Engineer: The target is the putative tautomerase YusQ: MPLVRIDLARGKTEHYRQTVGDVVYEAMIATLNVPADDRFQIIAEHSPNDFIVDQNYLGIKRTDDVIVIQVTLNAGRSVDLKRAFYKAVADGLHQRLDLRREDVFINLVETAKENWSFGNGEAQYA

The starting nanobody, numbered sequentially, is: EVQLVESGGGLVQPGGSLRLSCAASGRTFSNVSMGWYRQAPGKGRELVAGISGWRDRTGYADSVKGRFTISRDNAKNTLYLQMNSLRPEDTAVYYCAFEELVYRGGEYVWYDYWGQGTLVTVSS

Co-folded model of the target and the binder:
């Protein structure tokens, strides 16, 4: 079960933000072997003073339309699956929203099963 | 073999209502995100309403929010757009569409599928 954080600048429509969430969800199912119907997403909008993303890091030119996507998931996926995920998200957001691929920033955070508590103060995966 | 066929368009007076249908065939659409798009003369195609493959969560363009309702019947593989309080600026060809991620030739590729469209004209 992945937990997703999506951070972007204020000013986009509700449908825009929902589309970002849908693309990430569909890409996780297709490329990372995530079961269908497992969906936990936090989508947050930020004022310009609270959303600072380097516009040139590694020579990749970013704009104020940059979207930062962080996915926390259990370890065990191959690098090839992760690459497929990065590409699927960037391509999907470009195709649906005309977002530049340079403006898609993704970080995967792998964790162990015992690092989850879904409620009740219990470790359901441990 | 995937086909999308829109119907229900026509001429309607301002303030009137229409219900568009999109009959889908060639596969099951229960987990597929779908949408209604429109294209007015001389303008680009714009999204009007979407329905998520995840629990049918819906979203709308600001210009139609509160007036239009998207829904679907998974048993009939049919997507609907209920359009109320129609205005002349809603005049357009309306299309249903979806996109899916498909593994092909060693990579994942997004494919999009479109219907032929149905004309809605709002005029007195």
């Amino acid at each position: 079960m992945p937990l997703v954080r999506i951070d972007l600048a204020r000013g986009k429509t509700e449908h825009y933000r929902q589309t970002v969430g849908d693309v990430v969800y569909e890409a996780m199912i297709a490329t990372l072997n995530v079961p269908a119907d497992d969906r936990f997403q936090i989508i947050a909008e930020h004022s310009p003073n609270d959303f600072i993303v380097d516009q040139n890091y590694l020579g990749i030119k970013r704009t104020d339309d940059v979207i930062v996507i962080q996915v926390t998931l259990n370890a065990g996926r191959s690098v090839d699956l992760k690459r497929a995920f990065y590409k699927a998200v960037a391509d999907g957001l470009h195709q649906r929203l005309d977002l530049r691929r340079e403006d898609v920033f993704i970080n995967l955070v792998e964790t162990a099963k015992e690092n989850w508590s879904f409620g009740n103060g219990e470790a359901q995966y441990a | 073999e995937v086909q999308l066929v829109e119907s229900g368009g026509g001429l309607v007076q301002p303030g009137g209502s229409l219900r568009l249908s999109c009959a889908a065939s060639g596969r099951t659409f229960s987990n597929v995100s779908m949408g209604w798009y429109r294209q007015a003369p001389g303008k680009g195609r714009e999204l009007v309403a979407g329905i998520s493959g995840w629990r049918d969560r819906t979203g709308y363009a600001d210009s139609v929010k509160g007036r239009f309702t998207i829904s679907r019947d998974n048993a009939k593989n049919t997507l609907y757009l209920q359009m109320n309080s129609l205005r002349p600026e809603d005049t357009a060809v309306y299309y249903c569409a979806f996109e899916e991620l498909v593994y092909r030739g060693g990579e994942y590729v997004w494919y999009d599928y479109w219907g032929q469209g149905t004309l809605v004209t709002v005029s007195s």

Analyst: All structures and binding effects here are computed, and only experiments could confirm them.

Engineer: Are G50Q and L101Y harmful or helpful to the complex?

Analyst: Very harmful, by prediction. Binder Gly50 only grazes target His15, while Leu101 in CDR3 rests against target Ala30 and Ala88. The mutant has no reliable pose, and either larger side chain could be crowding the interface.

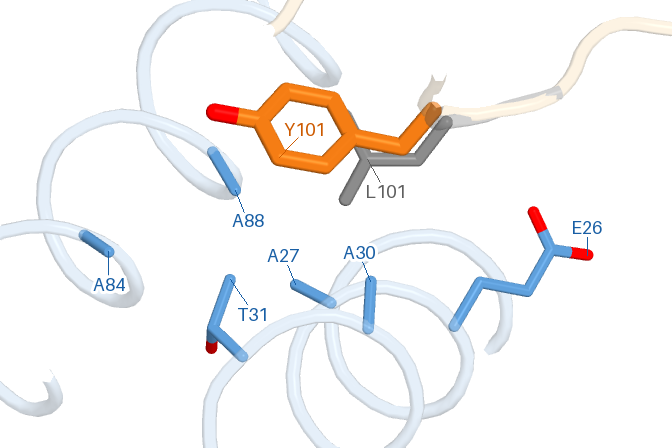
L101Y near target Ala30 and Ala88, with the old side chain gray, the new one orange and target residues blue. Here and below, any dashes link polar atoms that lie close in one sampled model; the description keeps to bonds found in a majority of the models.

Engineer: Would the nanobody bind better or worse after G59Y, Y103F and D112E?

Analyst: Neither, it should be similar. Tyr59 in CDR2 packs against target His15 and Gln18, which glycine hardly reached, but binder Ser52 loses its hydrogen bond to target Asp22, perhaps offsetting that. The other substitutions add little contact.

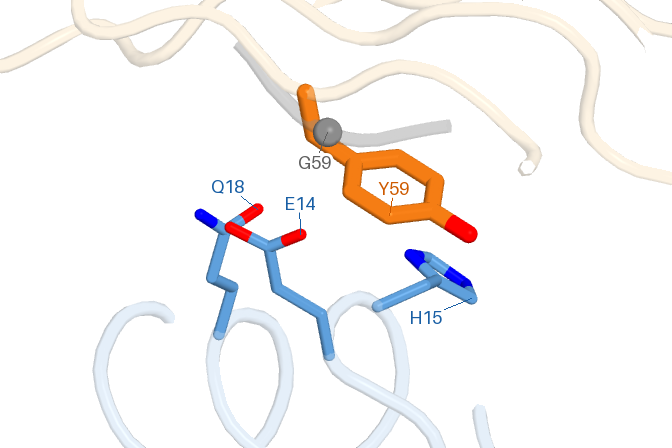
G59Y beside target Glu14, His15 and Gln18.

Engineer: Briefly: S52Y, G59S and L101N, and binding?

Analyst: Predicted to impair it severely, leaving no dependable pose. Tyrosine may be too bulky to replace Ser52's bond to target Asp22, and polar asparagine may suit the target's alanines less than Leu101 does.

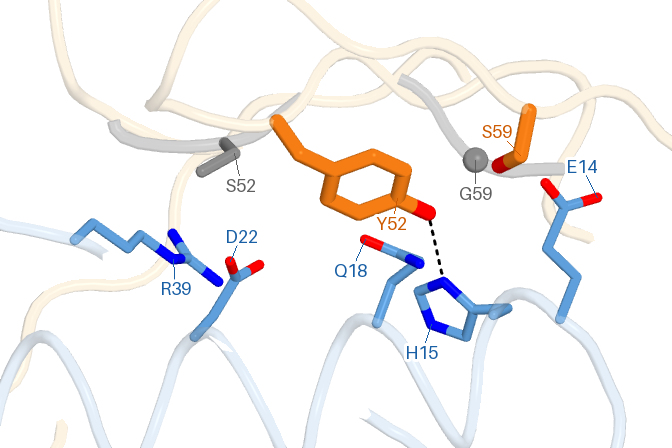
S52Y and G59S near target His15, Gln18, Asp22 and Arg39.

Engineer: Do W54Y, G59A and L101I harm or help?

Analyst: They do great harm in the model, and no convincing pose emerges. Binder Trp54 lies against target Tyr25 and Arg39. A smaller ring there, or different branching at binder position 101, might spoil a close fit.

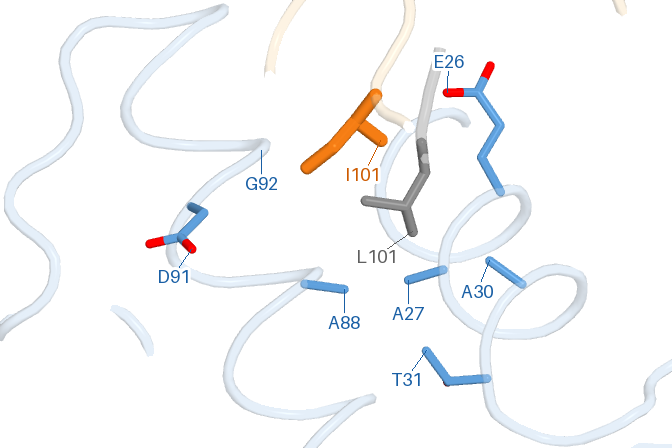
L101I near target Ala27, Ala30 and Ala88.

Engineer: Better or worse binding after R57K and Y108K?

Analyst: Much worse, as modelled, with the pose uncertain. Binder Arg57 leans on target Gln18. Tyr108 covers target Ala30, Thr31 and Ala84 and hydrogen-bonds to Ala30's backbone. Lysine's charge plausibly mismatches that mostly nonpolar patch, though either substitution could contribute.

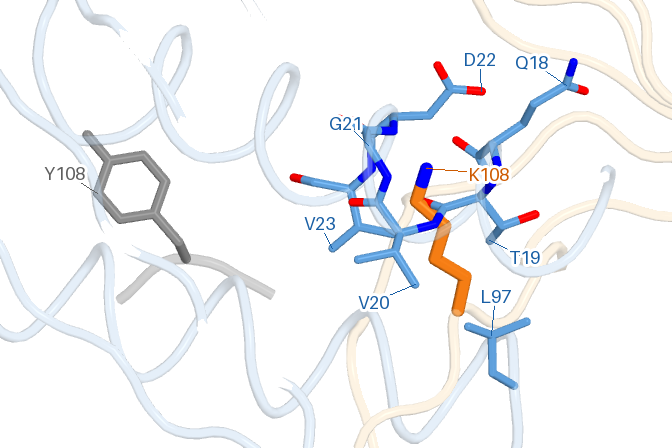
Y108K, with the mutant laid onto the earlier pose, and target residues including Gln18, Asp22 and Val23.

Engineer: What do E99Q and D112E do to binding?

Analyst: They improve it, by prediction. Gln99 still contacts target Arg96 but gives up glutamate's salt bridge and its packing on target Gln95, which Glu112 only brushes. Those contacts don't explain the gain, although binder Trp54 adds a hydrogen bond to target Asp37's backbone. This becomes the parent sequence.

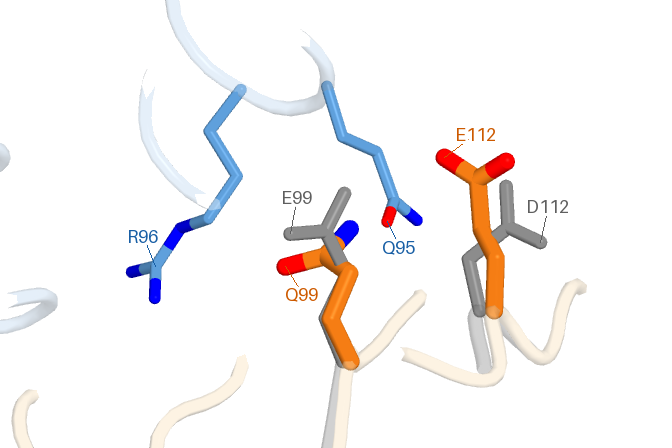
E99Q and D112E beside target Gln95 and Arg96.

Engineer: Are G59Y, Q99Y and Y108I harmful or helpful?

Analyst: Helpful, the model says. Tyr59 covers target His15 and Gln18 and hydrogen-bonds to Asp22. Tyr99 spans target Gln95 and Arg96. Ile108 gives up target Ala30 but reaches Lys87 and Ala88, while binder Tyr103 settles onto target Thr31, Leu81 and Ala84. Broader packing probably explains the gain, and all three substitutions join the parent sequence.

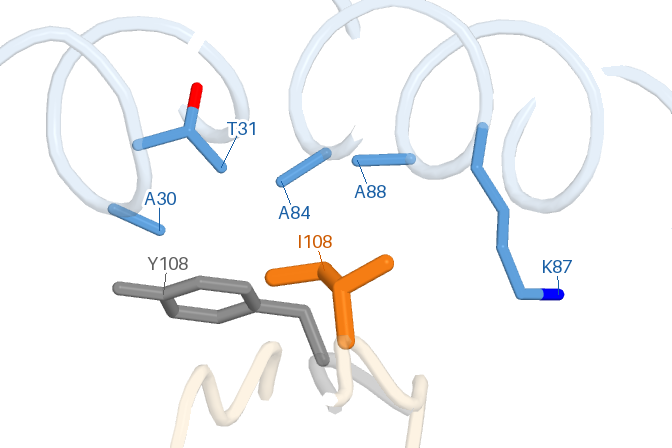
Y108I among target Thr31, Ala84, Lys87 and Ala88.

Engineer: Would it bind better or worse with V32I and Y111K?

Analyst: Neither, it is expected to be similar. Neither position steadily touches the target, before or after. Binder Ile108 gains a backbone hydrogen bond with target Lys87, while Tyr103 loses its packing. The parent sequence stays.

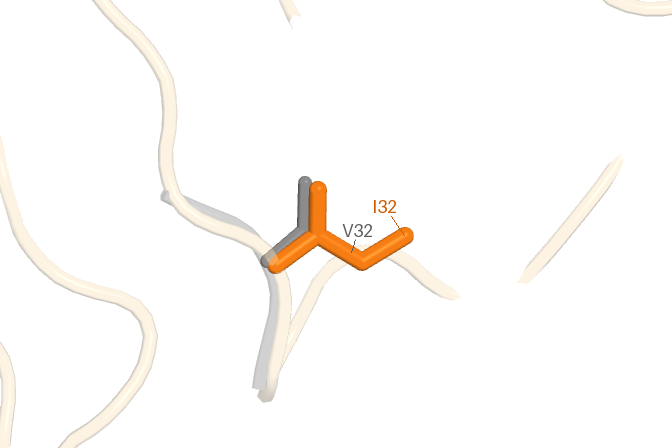
V32I, with no target residue close enough to draw.

Engineer: Briefly: Y59G, Y99S and I108W?

Analyst: They impair predicted binding. Gly59 loses the ring's packing and its bond to target Asp22. Ser99 hydrogen-bonds to target Gln95 but leaves Arg96. Trp108 contacts only target Ala30 and Thr31, and binder Tyr103 comes away. The interface seems to thin in several places.

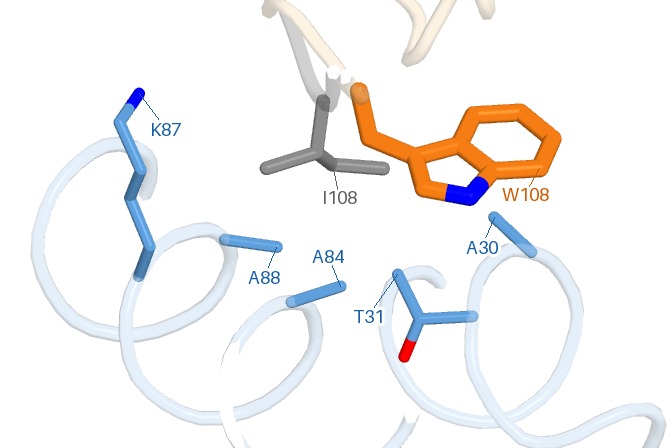
I108W near target Ala30, Thr31, Ala84 and Ala88.

Engineer: Do V32I and S33W, in CDR1, harm or help the complex?

Analyst: They are computed to help. Trp33 trades serine's hydrogen bond to target Glu26 for packing against target Asp22. Ile32 still makes no steady contact, so the ring's broad surface is the likelier cause, though it isn't tested alone. Both enter the parent sequence.

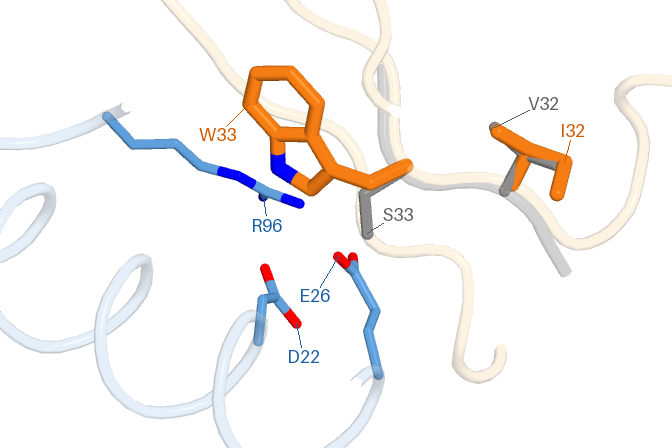
S33W and V32I, with target Asp22, Glu26 and Arg96.

Engineer: Better or worse after W54Y and R55Y?

Analyst: Worse, the prediction suggests. Tyr54 keeps target Tyr25 and Arg39 but loses tryptophan's packing and backbone bond at target Asp37. Tyr55 merely touches Asp37, where arginine formed a salt bridge. This acidic loop appears to favor a hydrogen-bond donor and a positive charge.

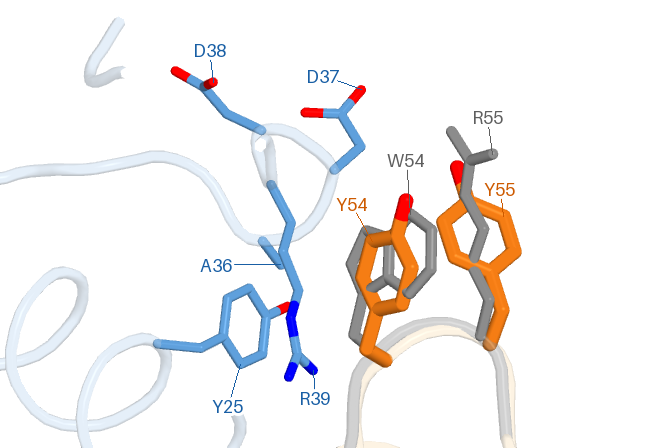
W54Y and R55Y near target Tyr25, Asp37 and Arg39.

Engineer: Y59G and E112G: what effect on binding?

Analyst: A large predicted loss. Gly59 abandons target Gln18 and Asp22 and scarcely reaches His15. Gly112 loses the hydrogen bond and packing that glutamate now makes with target Gln95. Binder Ser52, Trp54 and Arg55 also lose bonds to target Arg39 and Asp37, so the removed side chains may help position CDR2.

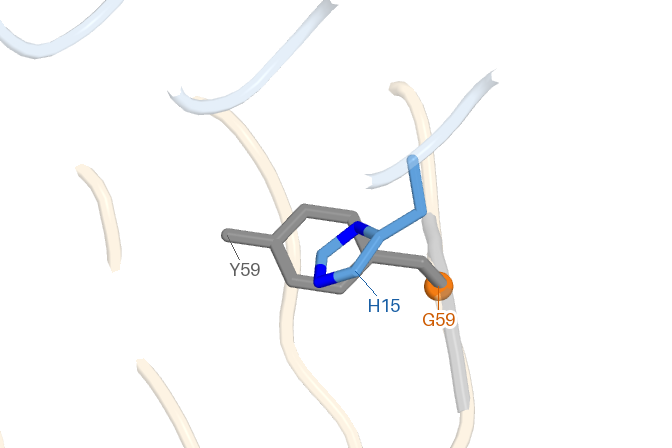
Y59G near target His15, with the old binder laid onto the new pose.

Engineer: Are S52R and Y103M harmful or helpful?

Analyst: Strongly harmful, as computed. Arg52 forms a salt bridge with target Asp22 and hydrogen bonds to His15 and Gln18, but loses serine's bond to Arg39. Binder Trp33 shifts off Asp22, and both bonds to target Asp37 go, suggesting that arginine displaces its neighbors. Met103 also keeps none of tyrosine's packing.

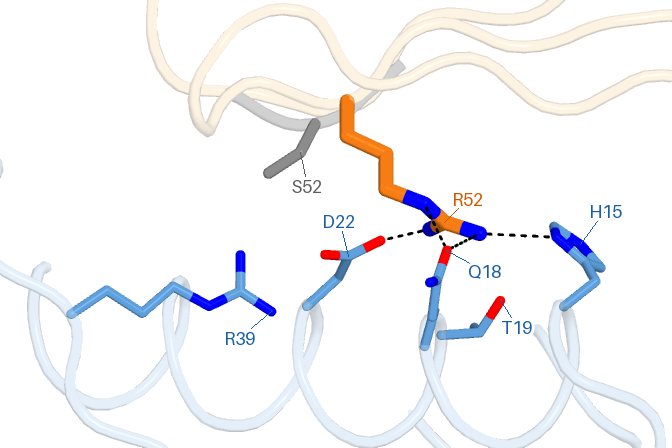
S52R among target His15, Gln18, Asp22 and Arg39.

Engineer: Would binding be better or worse with Y99V and I108Y?

Analyst: Worse, in the model. The shorter Val99 retains target Arg96 but not Gln95. Tyr108 regains the bond to target Ala30's backbone yet leaves Lys87 and Ala88, and binder Tyr103 loses target Leu81 and Ala84. As with tryptophan, a ring at position 108 may compete with Tyr103 for room.

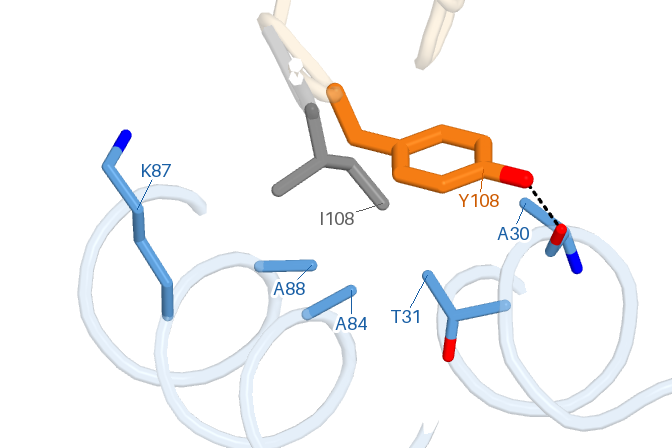
I108Y near target Ala30, Thr31, Ala84 and Lys87.

Engineer: Briefly: S52D, R57Y and Y99L?

Analyst: They sharply impair predicted binding, and no pose is trustworthy. Asp52 could repel target Asp22. The mutant also removes Arg57, a hydrogen-bond partner of target Gln18, and Tyr99's ring, so the cause is unresolved.

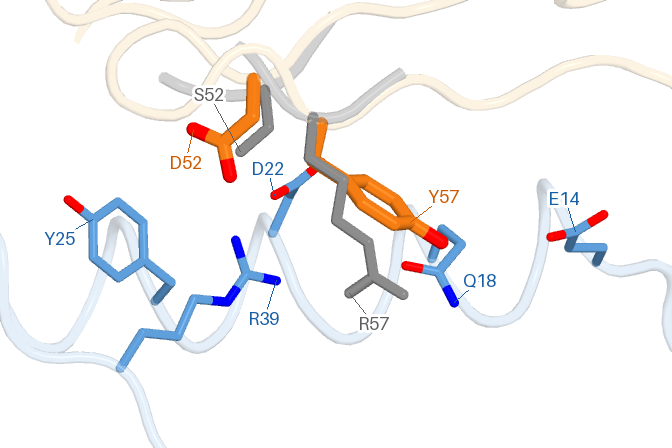
S52D and R57Y near target Gln18, Asp22 and Arg39, with the mutant laid onto the earlier pose.

Engineer: Do R57E, Y99V and W110Y harm or help?

Analyst: The predicted harm is large, with no settled pose. Binder Trp110 covers target Glu26, Asp91 and Gly92 and hydrogen-bonds to Ala88's backbone, which tyrosine may not reproduce. Reversing the charge at binder position 57 or shrinking Tyr99 could matter too.

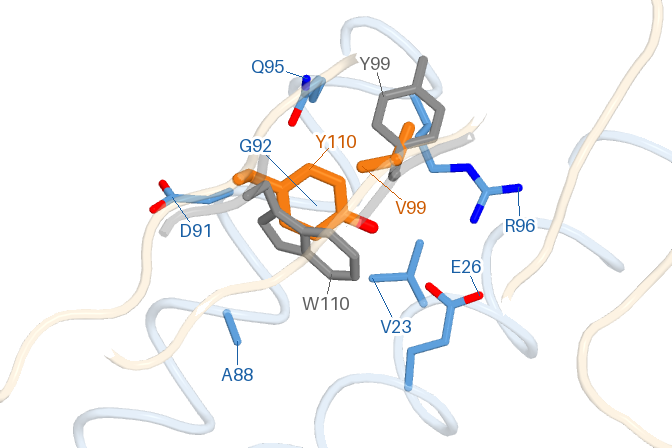
W110Y and Y99V near target Ala88, Asp91, Gln95 and Arg96.

Engineer: Better or worse after W33K, Y59H and Y103E?

Analyst: Far worse, by prediction. Lys33 forms a salt bridge with target Asp22 but sits near the like-charged target Arg96. His59 keeps target His15 and Gln18 but misses Asp22. Glu103 loses the patch around target Leu81, probably a poor place for a charge.

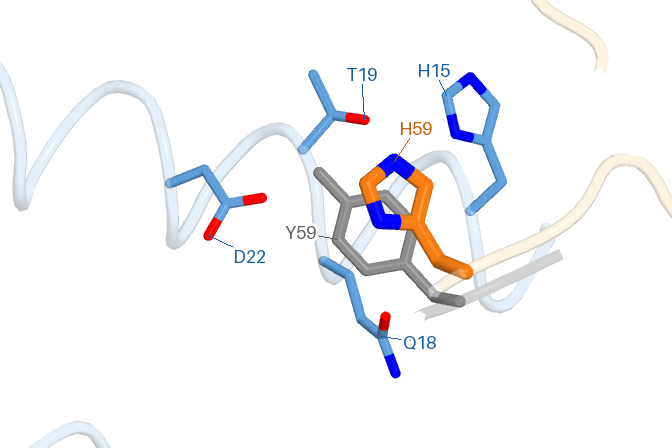
Y59H near target His15, Gln18 and Asp22.

Engineer: Which design comes out best overall?

Analyst: The parent sequence carrying V32I, S33W, G59Y, E99Y, Y108I and D112E. Its modelled interface is confident, and it is predicted to bind far better than the start: EVQLVESGGGLVQPGGSLRLSCAASGRTFSNIWMGWYRQAPGKGRELVAGISGWRDRTYYADSVKGRFTISRDNAKNTLYLQMNSLRPEDTAVYYCAFYELVYRGGEIVWYEYWGQGTLVTVSS

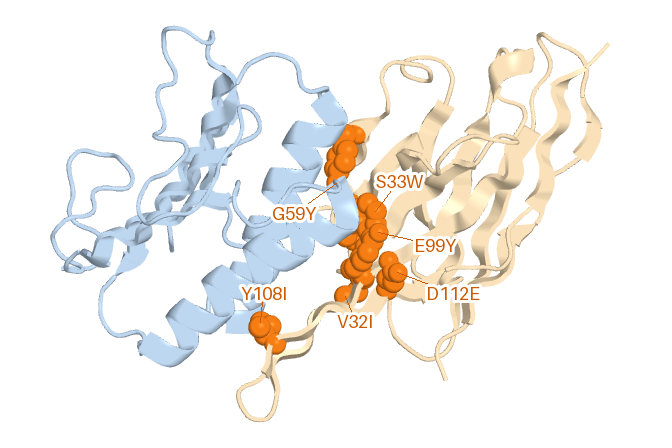
The final complex, target pale blue and binder pale orange, with side chains that differ from the start as orange spheres.

Engineer: What does this target want from a binder?

Analyst: The predictions favor binder Trp33 and Tyr59 around target Asp22, with a small hydrogen-bonding Ser52 nearby. They favor Trp54 and Arg55 at the target's Asp37 loop, and Arg57 at target Gln18. In CDR3, they favor hydrophobic Leu101, Tyr103, Ile108 and Trp110 over the target's alanine-rich helices, with Tyr99 and Glu112 at target Gln95.

Substitutions come in groups, so individual roles remain inferences. Still, the predictions argue against bulk or charge at binder position 52, charges at 103 or 108, rings at 108 in this design, replacing Leu101, and shrinking the interface aromatics. A new salt bridge seems a poor trade when the surrounding packing is lost.